A tyrosine in a loop, flanked by aspartates and by strands rich in serine and threonine, marked the binding site on this Fusarium sambucinum species complex protein, listed as "Chromosome 3, complete genome". All structures and outcomes here were computed rather than measured, and real binding may differ.

Target sequence: MPTTSGTVSSFDGGNKITATFVVDGVQCTFNGSFDPPVGDFNSYDAKLDYSDIKQLTTQREFRGKVSSQNLIIDTNNGAKITSHSDKPISPVSQFSGRGSWEHS

Starting minibinder, 64 residues: QMSKKEEKKLRQKILQISVIIRAFPRNLGIFLKKNAGKFNKKAKEELRRDFRQFLRAIKKVLAA

Backbone model:
């Protein structure tokens, strides 16, 4: 299963996510919203696991969890984002959301 | 002389570094807005940790 590294950050009071990875020379950015909001976090060394760059297209629903300093996001079509935060994000919590991939 | 495969790998690294370099000032801007008007000891330590994480990520991509 191919993997690449990138960045993941929350913003707007923990309501929004932005994540950016480079896949086969293409910059792929995921922008979306958490439900419920998560705590502030930032990672410059997030990991994306995927099977095919076609997974990184269009609007995708996601689910995930925060476990202290670790964030896990699974999109409904099988891509997985994981990251580690320098400080605790929140107590263990589960979330869902929706976002869109853009290539540039 | 670099092969086409080696050129592709180098381009990937450069793009990954570009992604990281763009993320840091964005995060810094958010951090400064969050701490507007007060930059106490806790805020300074948080910024230092973020910068350290940023530098570590750059080094990791260069070493890959």
């Amino acid at each position: 299963m191919p993997t690449t590294s990138g960045t993941v950050s929350s913003f707007d009071g923990g309501n929004k996510i932005t994540a950016t990875f480079v896949v086969d020379g293409v910059q792929c950015t995921f922008n979306g919203s958490f439900d419920p909001p998560v705590g502030d976090f930032n990672s410059y060394d997030a990991k994306l696991d995927y099977s095919d760059i076609k997974q990184l297209t269009t609007q995708r629903e996601f689910r995930g969890k925060v476990s202290s300093q670790n964030l896990i996001i699974d999109t409904n079509n099988g891509a997985k984002i994981t990251s580690h935060s320098d400080k605790p994000i929140s107590p263990v919590s589960q979330f869902s959301g929706r976002g869109s991939w853009e290539h540039s | 002389q670099m092969s086409k495969k080696e050129e592709k790998k180098l381009r990937q690294k450069i793009l990954q570094i570009s992604v990281i370099i763009r993320a840091f000032p964005r995060n810094l801007g958010i951090f400064l807005k969050k701490n507007a008007g007060k930059f106490n000891k806790k805020a300074k330590e948080e910024l230092r940790r973020d910068f350290r994480q940023f530098l570590r990520a750059i080094k990791k991509v260069l070493a890959a």

The binder's first helix lay along the target's strands, with Gln12, Leu15 and Gln16 against target Val22, and Val19 against target Thr20 and Gln27. Side chains from both helices, including Ile20, Phe24, Asn27, Asp50 and Phe54, surrounded target Tyr44. Each candidate was made from the best design so far, called the template.

Q53S, in the second helix, was predicted to be neutral. Gln53 had rested against target Tyr44 and Asp86, whereas the shorter serine hydrogen-bonded to Asp86. The new bond may have offset the lost packing. The template stayed as it was.

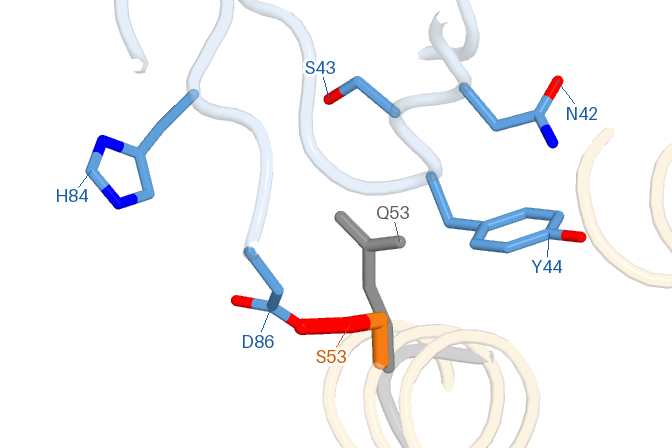
Q53S near target Asn42, Tyr44 and Asp86, with the old side chain gray, the new one orange and target residues blue. The close-ups each come from a single predicted structure, whose polar contacts are dashed; the description keeps to bonds found in a majority of the models.

The candidate with Q12I, L15T and R49N was modelled as a much poorer binder. Gln12 had hydrogen-bonded to the backbone of target Val22 and Gly25, which an isoleucine side chain cannot do. Thr15 still met target Val22 but no longer reached Gly25, and Asn49 gave up a faint contact with target Asp86. A looser hold at this end of the first helix was a plausible cause, though no mutation was isolated.

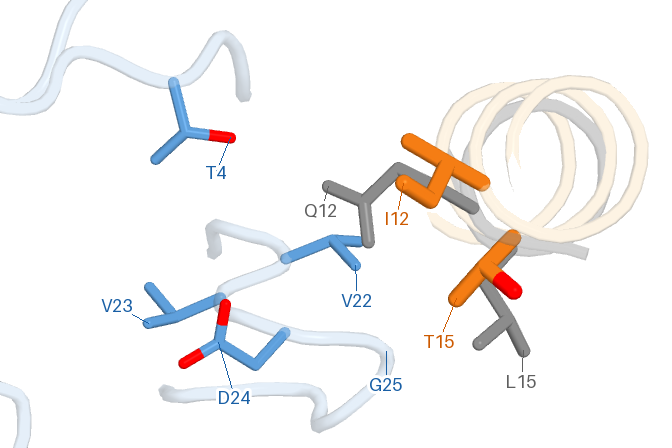
Q12I and L15T beside target Thr4, Val22 and Gly25.

The model estimated that Q16M, F24A and F54L together greatly diminished binding. Met16 traded the hydrogen bond to target Thr4 for packing against Ser5 and Gly6. Ala24 hardly reached target Tyr44, although Leu54 stayed against it. The binder also lost its Asn27 bond to target Ser9 and its Lys34 salt bridge to target Asp40. Removing both aromatic rings beside the tyrosine may have unsettled the wider interface.

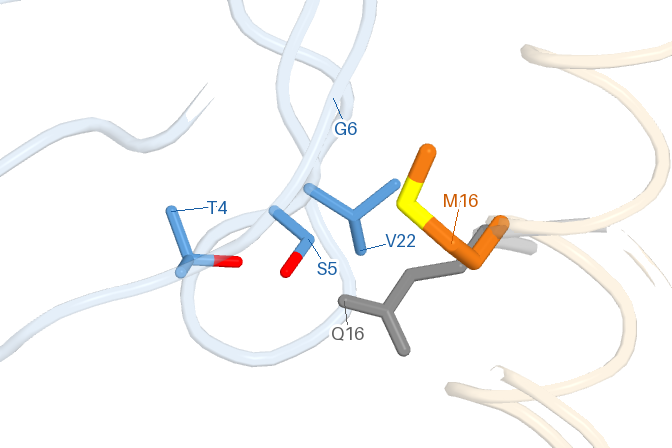
Q16M beside target Thr4, Ser5, Gly6 and Val22.

With I30R, the binder was expected to bind better. Ile30, on the first helix, had only grazed target Phe11, while arginine packed against it, probably because its long side chain and flat guanidinium group suit an aromatic ring. Binder Gln12 and Arg26 also gained hydrogen bonds to target Thr4 and Ser9, respectively. This candidate became the template.

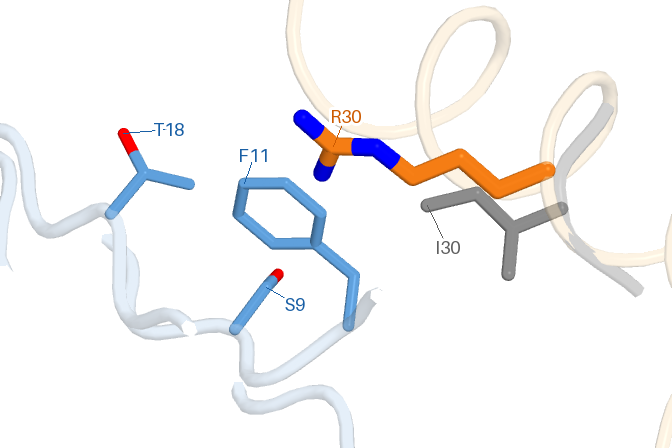
I30R beside target Ser9, Phe11 and Thr18.

K8R, A23Q and A57G were tried together, and predicted binding rose. Position 8 made no lasting contact before or after. Gln23 kept alanine's contact with target Thr7 but not with Tyr44, and Gly57 largely withdrew from target Tyr44 and Asp45. Nearby, binder Arg56 gained a salt bridge to that aspartate and Lys60 packed against it. Closer pairing with the acidic loop may have helped, but no single mutation could be credited. All three entered the template.

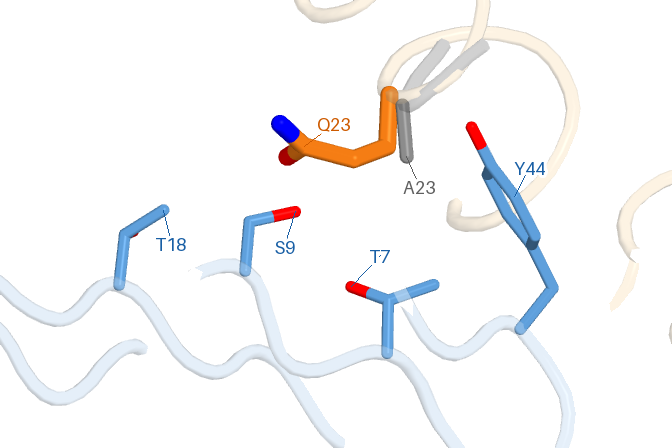
A23Q among target Thr7, Ser9, Thr18 and Tyr44.

Q16E, Q53S and F54M appeared to leave predicted binding about the same. Glu16 kept the hydrogen bond to target Thr4 and bonded to the backbone of Ser5, while leaving Val22. Ser53 lost glutamine's bonds to the target backbone, but both it and Met54 still lay against target Tyr44, suggesting that a flexible hydrophobic residue could stand in for the ring at position 54. None was carried forward.

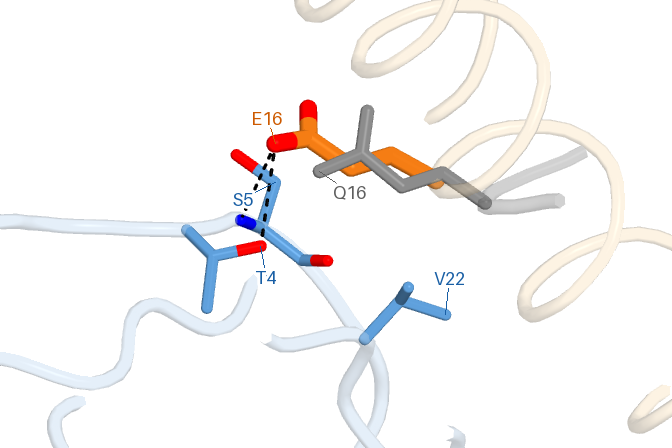
Q16E beside target Thr4, Ser5 and Val22.

For V19A, R22E and E46M, the computed verdict was a loss. Alanine was too short to keep valine's packing against target Thr20 and Gln27, and Glu22 lost arginine's hydrogen bond to that same glutamine. Position 46 only brushed target Lys87 in either form. The weakened contact with the strands probably mattered, as might the lost bond from binder Asp50 to target Tyr44.

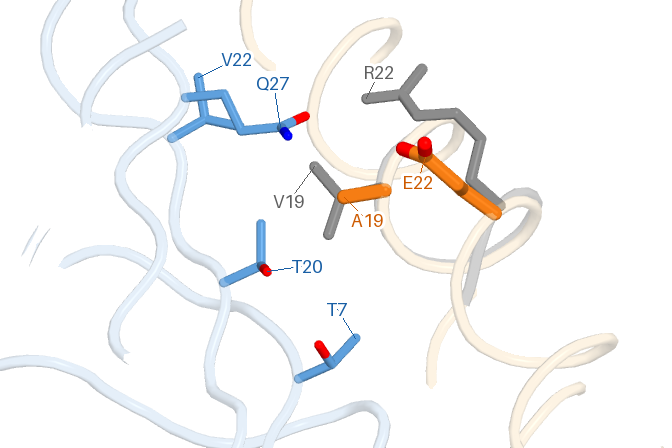
V19A and R22E facing target Thr7, Thr20, Val22 and Gln27.

The V61N candidate was predicted to be a severely impaired binder, and it could not be placed reliably on the target. Val61, near the end of the second helix, had merely skimmed target Ser5, so its interface contacts did not explain the result.

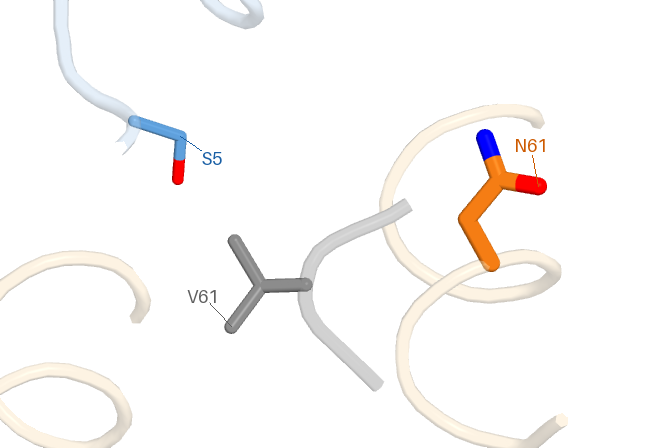
V61N near target Ser5, with the variant laid onto the template's pose.

By the model's estimate, L15S, V19I and F24M sharply reduced binding. Ser15 kept contact with target Val22 but lost Gly25, and Met24 remained against target Tyr44. Ile19 added target Phe21 and Val22 to valine's partners, yet hydrogen bonds from binder Gln12 to target Thr4 and from binder Asp50 to target Asn42 disappeared. The larger residue may have shifted the helix, or the missing leucine may have been the greater cost.

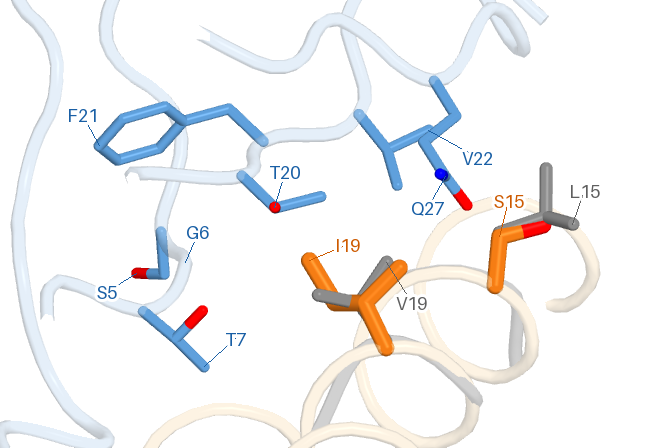
V19I and L15S near target Thr20, Phe21, Val22 and Gln27.

With R30H, R49K and R56E, the binder was expected to bind worse. His30 still lay against target Phe11, but Lys49 lost most of arginine's contact with target Asp86 and Lys87. Glu56 gave up the salt bridges to target Asp45 and Asp86. Reversing the charge opposite these aspartates was a likely contributor, though it was not tested alone.

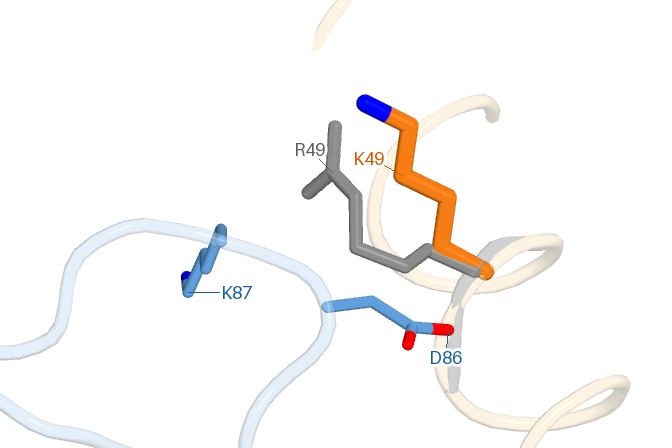
R49K beside target Asp86 and Lys87.

Q16E was tried by itself, and modelled binding held steady. Glutamate, like glutamine, accepts hydrogen bonds, and it engaged target Thr4 and the backbone of Ser5. Some packing around target Val22, Gly25 and Gln27 was lost, while binder Ile20 gained contact with target Thr7. The template kept Gln16.

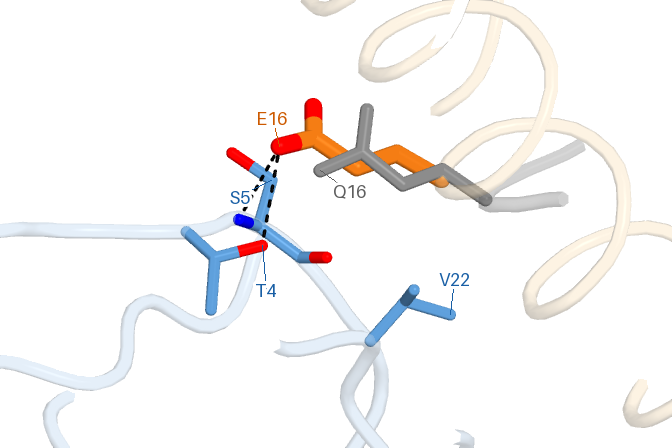
Q16E with target Thr4, Ser5 and Val22.

V19H, R30M and R56K appeared to impair predicted binding severely, leaving no dependable bound arrangement. In the template, these positions had met target Thr20 and Gln27, Phe11, and Asp45 and Asp86, respectively. A bulky, polar histidine may not have fitted where valine lay against the strands, but the three effects could not be separated.

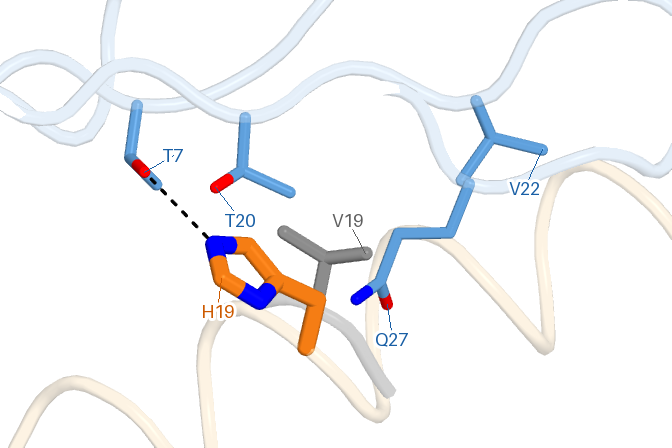
V19H facing target Thr7, Thr20, Val22 and Gln27.

For Q1H, the computed verdict was neutral. Neither residue, at the binder's N-terminal tip, held any lasting contact with the target, and the mutation was not kept.

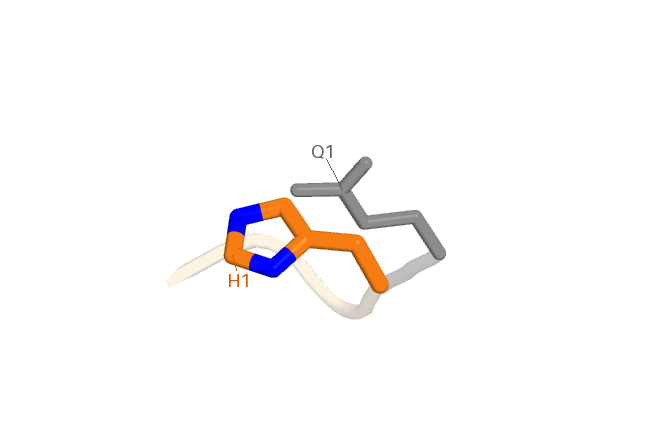
Q1H, with no target residue close enough to be drawn.

The candidate with I20L, Q23E and E46D was modelled as a far weaker binder. Leu20 still met target Tyr44, Glu23 still met target Thr7, and Asp46 turned a marginal contact with target Lys87 into a salt bridge. Binder Gln53 exchanged its bond to the backbone of target Asp86 for others. These contacts did not account for so large a loss, although a partly buried charge at position 23 may have been costly.

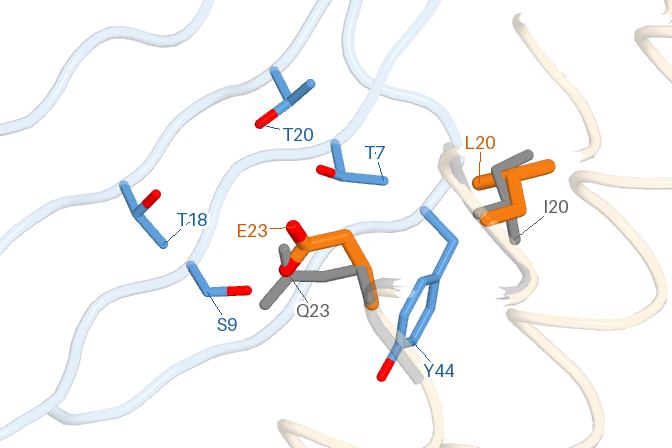
Q23E and I20L near target Thr7, Thr18, Thr20 and Tyr44.

The model estimated that V19Y greatly diminished binding, and it found no convincing placement for the binder. Valine had fitted against target Thr20 and Gln27, where a tyrosine ring was probably too large. This single mutation showed that position 19 was sensitive in its own right.

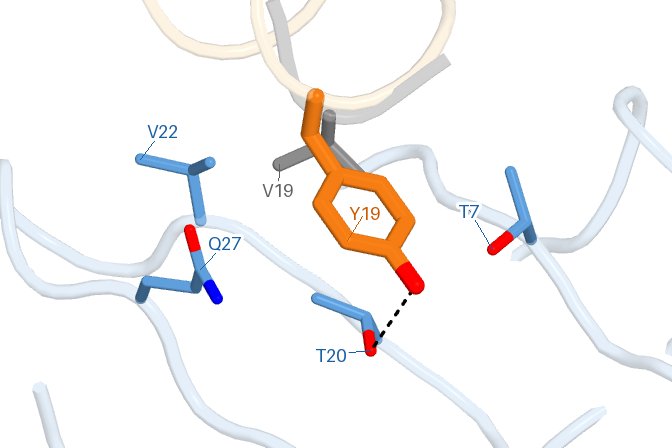
V19Y facing target Thr7, Thr20, Val22 and Gln27.

With Q23R, the binder was expected to bind much worse. Arginine kept the contact with target Thr7 and also reached Tyr44. However, binder Gln16 lost its bond to target Ser5, and target Asp86 lost contact with binder Arg49 while coming close to the like charge of binder Asp50. Making room for the long, charged side chain may have displaced both helices.

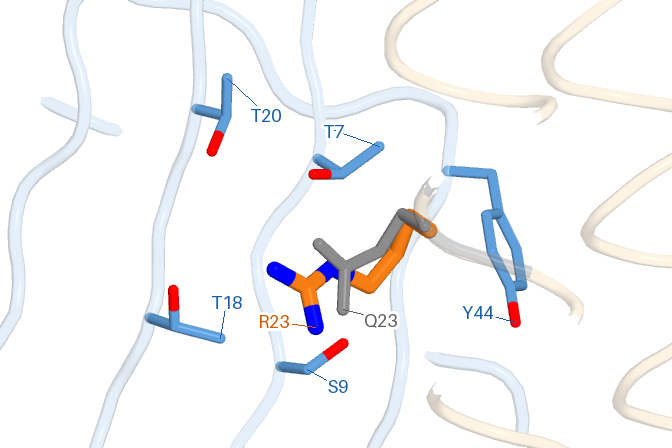
Q23R among target Thr7, Ser9, Thr18 and Tyr44.

K34E, F54Y and V61L were tried together, and predicted binding dropped steeply, with no trustworthy complex to inspect. Lys34 had formed a salt bridge with target Asp40, which glutamate would be expected to repel. Tyr54 added a hydroxyl where phenylalanine had met target Tyr44, and Leu61 enlarged a residue that had scarcely reached target Ser5. Any of the three could have contributed.

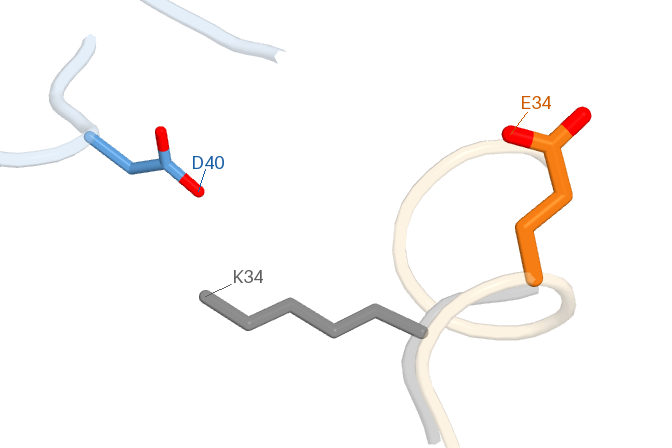
K34E near target Asp40, with the variant laid onto the template's pose.

The best design overall was the template carrying K8R, A23Q, I30R and A57G. It was predicted to bind far better than the starting design, with a confidently modelled interface.

Final sequence: QMSKKEERKLRQKILQISVIIRQFPRNLGRFLKKNAGKFNKKAKEELRRDFRQFLRGIKKVLAA

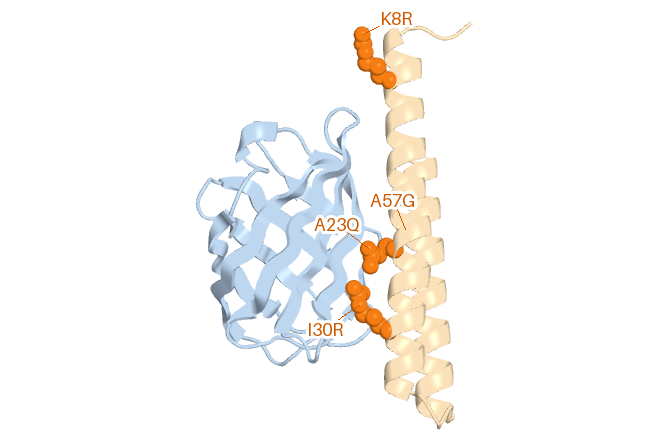
The final complex, with the target pale blue, the binder pale orange and the side chains that differ from the start as orange spheres.

The predictions favored a binder that surrounded target Tyr44 with hydrophobic side chains at positions 20, 24 and 54, and hydrogen-bonded to it and to target Asn42 through Asn27 and Asp50. Along the strands, they favored binder Gln12 and Leu15 beside target Val22, glutamine or glutamate at 16, a compact valine at 19, and Arg22 reaching target Gln27. Arginine at 30, against target Phe11, was the only gain traced to a single mutation. Basic residues at 34, 56 and 60 suited target Asp40, Asp45 and Asp86.

The predictions argued against tyrosine at binder position 19, arginine at 23 and asparagine at 61, each of which did poorly alone. With less certainty, because the mutations came in groups, they also disfavored other changes at 19, small polar residues at 15, glutamate at 23, and acidic side chains at 34 or 56, opposite the target's aspartates.